# Side-chain preferences of a minibinder against a HigA family antitoxin

A helix-borne phenylalanine sits at the heart of this site on a gammaproteobacterial HigA family addiction module antitoxin, with hydrophobic and acidic side chains around it. The binder is a helical protein of 67 residues. All structures here are models of the two proteins together, and all outcomes are computed rather than measured.

Target sequence: MAELANVHPGDVLREEFIAPMGLSLRNVADASDLLRDDSTSLMEGRRPVDADIARRLSQFSGTSVQFWLGLQADYYLEEVQRAQVA

Starting binder sequence: SRSILYYRLQRQGKDNPNVREQVFELAIFFYKHGNYERAEALIEALKTLYDPEEVAKEYERRKKEAA

Structure prediction before any mutation:
């Protein structure tokens, strides 16, 4: 019945870092050195996390670059698995 | 309510070692920002899948490095 949506790294950023901590888009963009439009695209799942974005998010959050790249890799692997079931 | 990574850990934790690491890192992020309730919830989730004593030891180690 209810299938869990695939987890984009932007979902994690939005739901775990921004929303619970009361951060604004400006705070995230300023701290991560990302343009506001890039931050919005990422949080809406329209932009993947590449190495440069992972580095910037790592600087913002104090998490590792591997945290963010791993989330992106997990997203791709799940997409492949969902395509095989379809 | 529950973290997105909590649910991913429950689905994939033993099959995807990246998720274990990701949950530890998120817990430390919450700890560093004073969100102890969310940090502890993630640690308790890890204890459901891994040895509780080893999880607690690793959490304390990471807290010290974050200080």
């Amino acid at each position: 019945m209810a299938e869990l949506a695939n987890v984009h790294p932007g979902d994690v950023l939005r739901e775990e870092f921004i929303a619970p901590m009361g951060l604004s888009l400006r705070n995230v963009a300023d701290a991560s050195d990302l343009l506001r439009d890039d931050s919005t695209s990422l949080m809406e799942g329209r932009r993947p996390v590449d190495a440069d974005i992972a580095r910037r998010l790592s600087q913002f959050s104090g998490t590792s670059v591997q945290f963010w790249l791993g989330l992106q890799a997990d997203y791709y692997l799940e997409e492949v698995q969902r395509a095989q079931v379809a | 309510s529950r973290s997105i990574l909590y649910y991913r850990l429950q689905r994939q934790g033993k099959d995807n070692p990246n998720v274990r690491e990701q949950v530890f890192e998120l817990a430390i992020f919450f700890y560093k920002h004073g969100n102890y309730e969310r940090a502890e919830a993630l640690i308790e989730a890890l204890k459901t899948l891994y040895d509780p004593e080893e999880v607690a030891k690793e959490y304390e180690r990471r807290k010290k490095e974050a200080a």

Each mutant is built on, and compared with, the working design, the best so far. Changes always refer to the binder.

## The aromatic patch and the acidic edge

The first mutant combines E25G and F29E in the second helix. Glu25 hydrogen-bonds to target Ser64 and rests against Thr63 and Phe67, while Phe29 covers target Phe17, Met21 and Ser61. Computed binding drops sharply, and no reliable pose emerges. Removing hydrogen bonds and putting charge on a nonpolar patch could each be responsible.

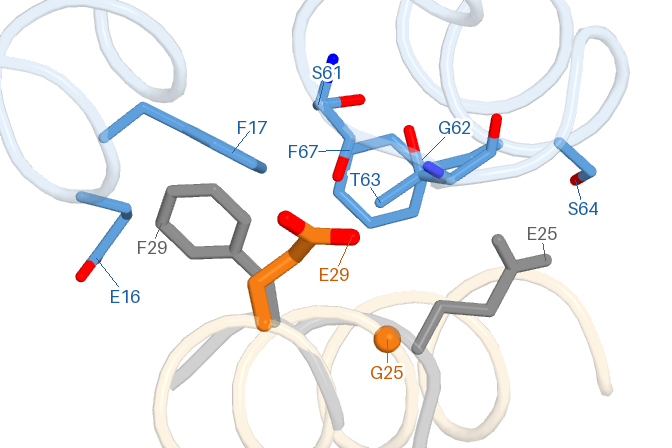
E25G and F29E, overlaid on the earlier pose near target Phe17, Ser64 and Phe67, with old side chains gray, new ones orange and target residues blue. The close-ups each come from a single predicted structure, whose polar contacts are dashed; the discussion ignores those that don't recur across predictions.

R11Y and Q22R come next. Arg11 forms a salt bridge with target Glu78, close to the like-charged Arg82; Gln22 lies on target Phe67 and Leu71 and hydrogen-bonds to Asp74. The pair is predicted to weaken binding greatly. The placement becomes uncertain, so the lost salt bridge and crowding by Arg22 are only possible causes.

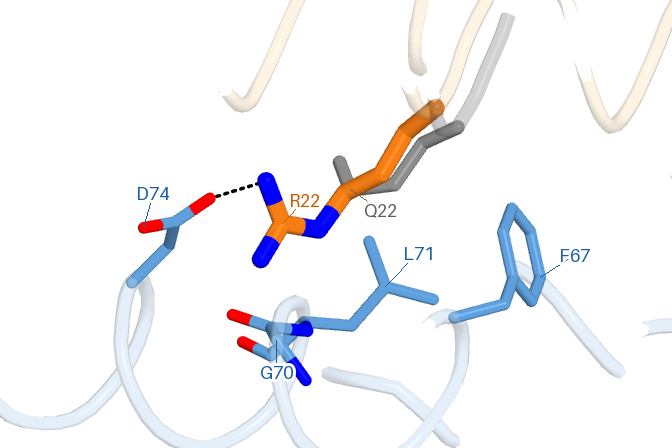
Q22R beside target Phe67, Leu71 and Asp74.

I4L and Q12Y alter the first helix. Ile4 touches target Val7, Asp11 and Glu15, with a backbone hydrogen bond to Glu16, and Gln12 just grazes target Glu78. Computed binding goes up, and both changes are kept. Leu4 additionally reaches target Val12, and Tyr12 hydrogen-bonds to Glu78, though binder Gln22 loses its bond to Asp74. Either new contact might explain the gain.

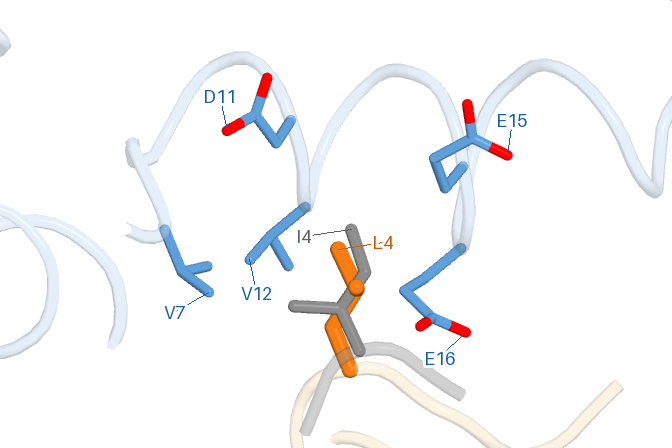
I4L among target Val7, Asp11, Val12, Glu15 and Glu16.

H33N shrinks a side chain that leans on target Met21. The modelled interaction is essentially unchanged, so His33 stays. Asn33 also touches Met21, suggesting that a ring is dispensable here, and the bond from binder Gln22 to target Asp74 returns.

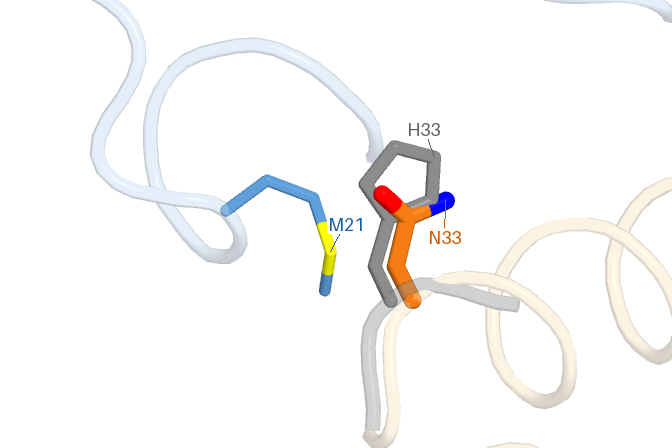
H33N next to target Met21.

## Around target Asp74 and Met21

R8K replaces an arginine that lies against target Val7 and forms a salt bridge with Asp74. It is predicted to strengthen binding and joins the working design. Lys8 keeps the same contacts, and binder Gln22 regains its bond to Asp74. The slimmer lysine may share that carboxylate more easily, although the same bond returned with H33N without benefit.

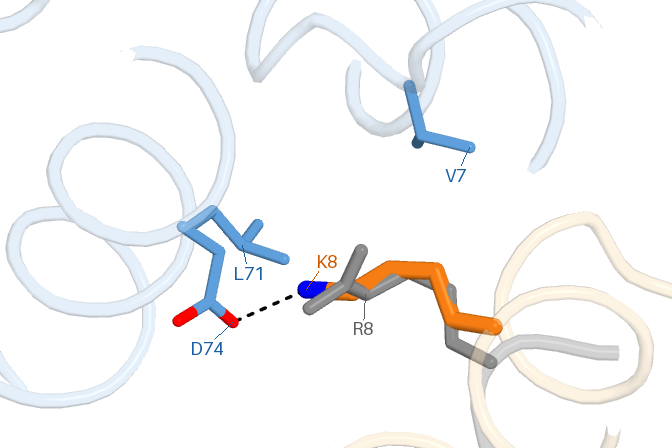
R8K with target Val7, Leu71 and Asp74.

G13A, at a loop position with no lasting target contact, is paired with F29E, which removes the ring over target Phe17 and Met21. Computed binding goes down steeply, without a dependable pose. F29E is common to this mutant and the first, which points toward the carboxylate, but Ala13 could also strain the loop.

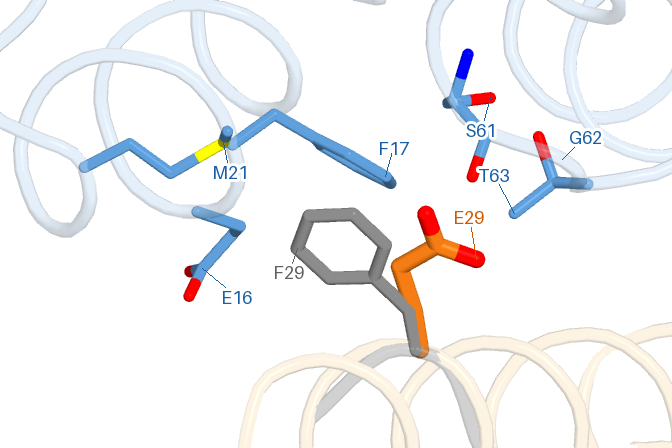
F29E overlaid on the earlier pose near target Phe17, Met21 and Ser61.

K8Y and T48E replace the lysine paired with target Asp74 and a third-helix threonine that makes no persistent contact. The modelled interaction gets much weaker. Tyr8 reaches target Leu71 and hydrogen-bonds to Asp74, while binder Gln22 switches its bond to the Phe67 backbone. Losing the charge pair is a plausible cause, though Glu48, still free of the target, might act indirectly.

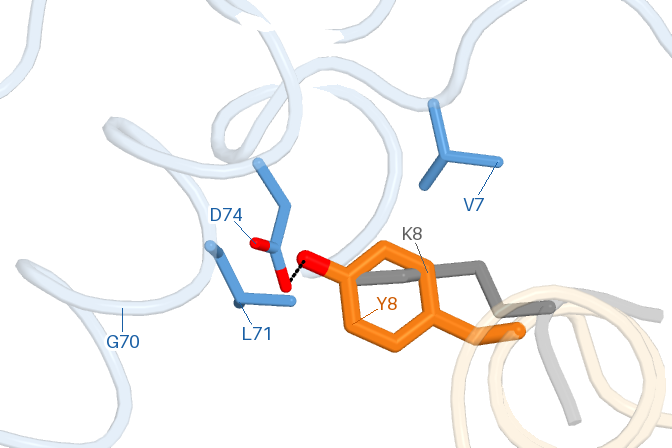
K8Y with target Val7, Leu71 and Asp74.

F30H changes the ring resting on target Glu16. Computed binding holds about level, and Phe30 remains. His30 only brushes Glu16 and Pro20, while binder Arg38 settles against Pro20, so close packing at position 30 seems inessential.

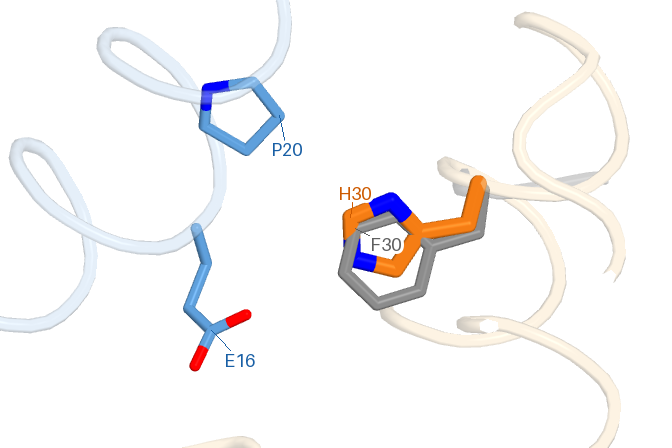
F30H near target Glu16 and Pro20.

K8R and F30S together replace the lysine at target Asp74 and the ring on Glu16. Computed binding goes down. Arg8 keeps the salt bridge, but binder Gln22 loses its bond to Asp74, and Ser30 has no stable contact. This fits the earlier preference for lysine, though the missing ring may contribute.

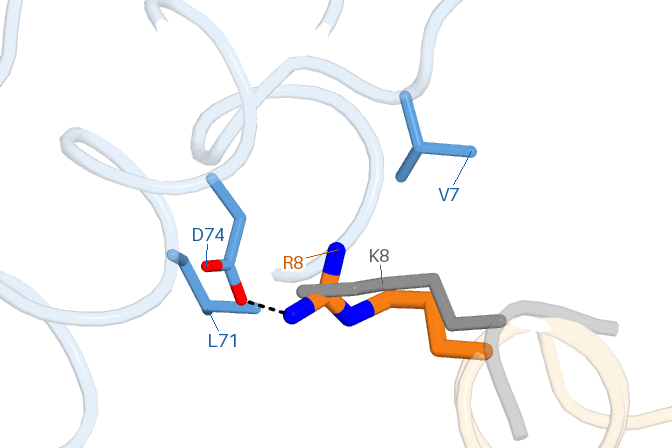
K8R with target Val7, Leu71 and Asp74.

N35L, in a loop, and T48S, in the third helix, alter residues that have no regular contact with the target. The modelled interaction gets stronger, and both are carried forward. Leu35 skims target Pro20 and Met21, binder Arg38 meets Pro20, and Ser48 makes no lasting contact. Extra nonpolar cover may help, but such light contacts do not clearly explain the gain.

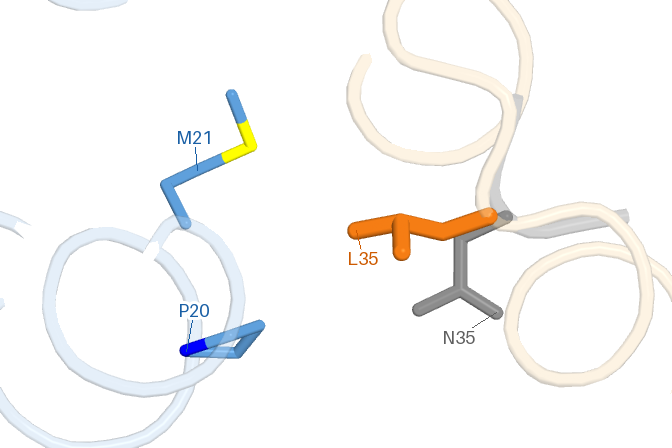
N35L beside target Pro20 and Met21.

K8N and N16K change two partners of target Asp74, the salt-bridging Lys8 and the hydrogen-bonding Asn16. Computed binding falls markedly. Asn8 touches only target Val7, Lys16 meets Asp74 without a polar bond, and binder Tyr7 leaves target Leu4. A positive charge apparently needs the right geometry as well as proximity.

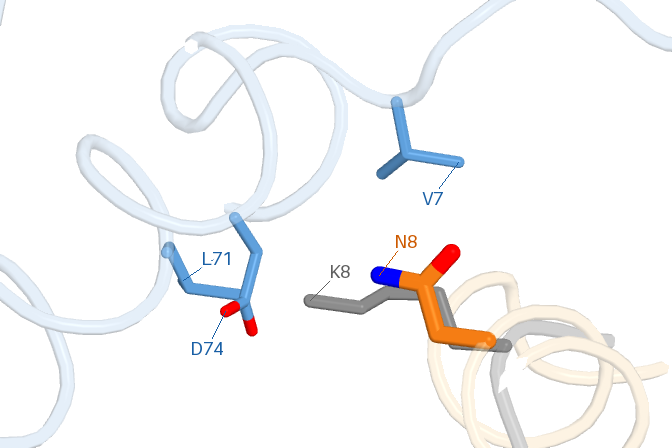
K8N with target Val7, Leu71 and Asp74.

## Around target Ser64, Phe67 and Phe17

Q22F and E25D replace the glutamine bonded to target Asp74 and the glutamate bonded to the side chain and backbone of Ser64. They are predicted to weaken binding considerably. Phe22 spreads over target Phe67, Gly70, Leu71 and Asp74, Asp25 touches only Phe67, and binder Leu4 loses target Val12. The added packing probably cannot repay the hydrogen bonds lost at both positions.

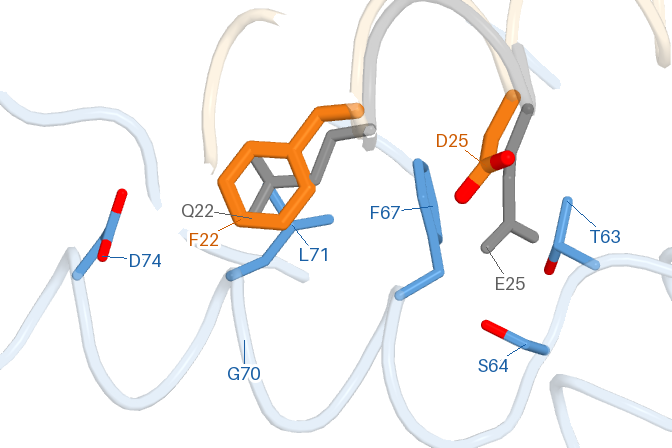
Q22F and E25D near target Ser64, Phe67, Leu71 and Asp74.

R11G and E25W remove the partners of target Glu78 and Ser64, respectively. The modelled interaction gets far weaker. Gly11 loses touch with the target, and Trp25 lies on Thr63, Ser64 and Phe67 without hydrogen bonding. The binder shifts, and its Ser3, Leu4 and Tyr12 lose contacts with target Glu16, Val12 and Glu78. Tryptophan's bulk or a glycine-loosened helix could be the cause.

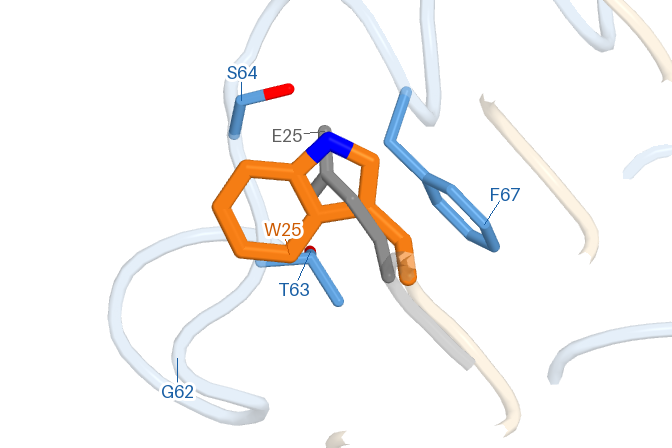
E25W against target Thr63, Ser64 and Phe67.

E25R reverses the charge facing target Ser64, and L35H replaces the leucine skimming target Pro20 and Met21. Computed binding goes down heavily, and the complex cannot be modelled with confidence. Arginine's side chain cannot accept hydrogen bonds as glutamate's does, a likely liability, although His35 is not tested separately.

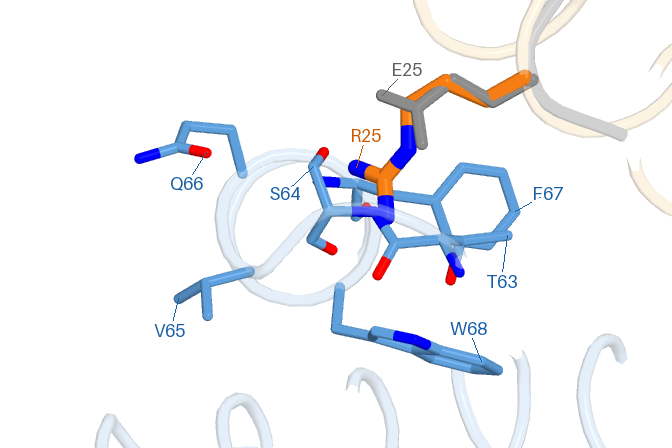
E25R overlaid on the earlier pose near target Thr63, Ser64 and Phe67.

F29Y adds a hydroxyl to the ring covering target Phe17, Met21 and Ser61. Predicted binding stays about the same, and Phe29 is retained. Tyr29 keeps Phe17 and Ser61 and trades Met21 for a hydrogen bond to the Phe17 backbone, apparently an even exchange.

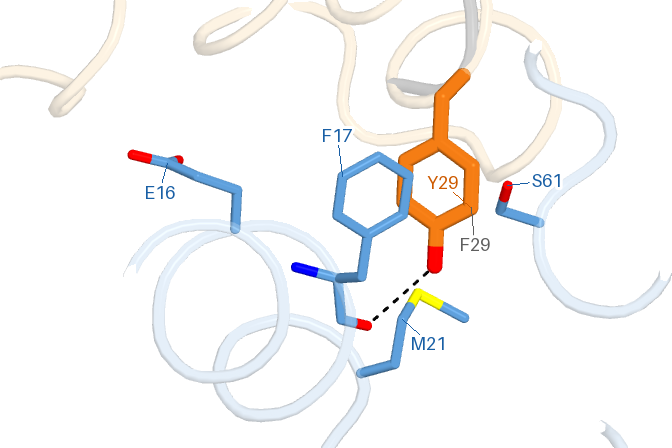
F29Y with target Phe17, Met21 and Ser61.

Q22A and F29N shorten the side chains over target Phe67, Leu71 and Asp74 and over Phe17, Met21 and Ser61, respectively. The modelled interaction gets substantially weaker. Ala22 retains only Phe67, and Asn29 only Phe17; binder Lys8 picks up target Leu71, while Tyr7 leaves target Leu4. The small residues presumably leave both patches poorly covered.

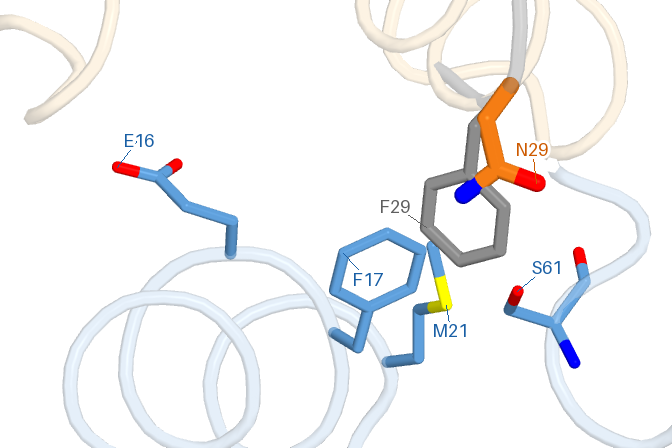
F29N with target Phe17, Met21 and Ser61.

## The interface as a whole

The best design carries I4L, R8K, Q12Y, N35L and T48S. Its interface is modelled with confidence, and its predicted binding is far stronger than that of the starting design.

Final binder sequence: SRSLLYYKLQRYGKDNPNVREQVFELAIFFYKHGLYERAEALIEALKSLYDPEEVAKEYERRKKEAA

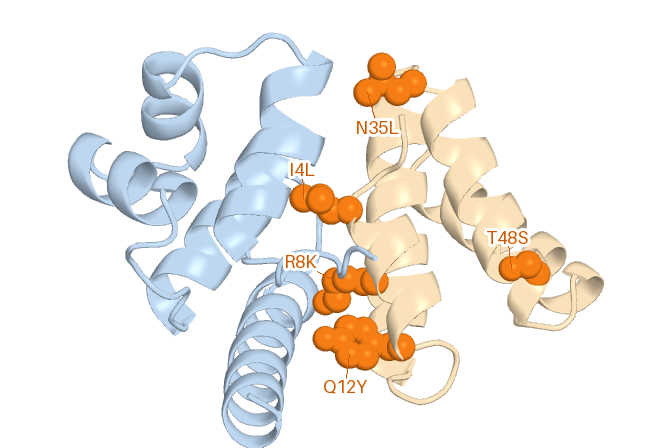
The final complex, with the target pale blue, the binder pale orange and side chains that differ from the start as orange spheres.

The predictions favor an aromatic ring, phenylalanine or tyrosine, at binder position 29 over target Phe17, and glutamate at 25 to hydrogen-bond with target Ser64. Target Asp74 is best served by lysine at 8, supported by the amides of Asn16 and Gln22, the latter also covering target Phe67 and Leu71. Arg11 and Tyr12 engage target Glu78, and leucine at 4 fits against target Val7 and Val12. Binder Leu5 and Leu26, never varied, add packing on target Phe67 and Phe17. At the rim, position 30 tolerates histidine, 33 tolerates asparagine, and leucine at 35 may help.

The models argue against acidic or small polar residues at 29, neutral ones at 8, loss of Arg11, and exchanging the hydrogen bonds at 22 and 25 for bulk or removing them. These warnings all come from paired changes, so the cost of each alone remains an inference.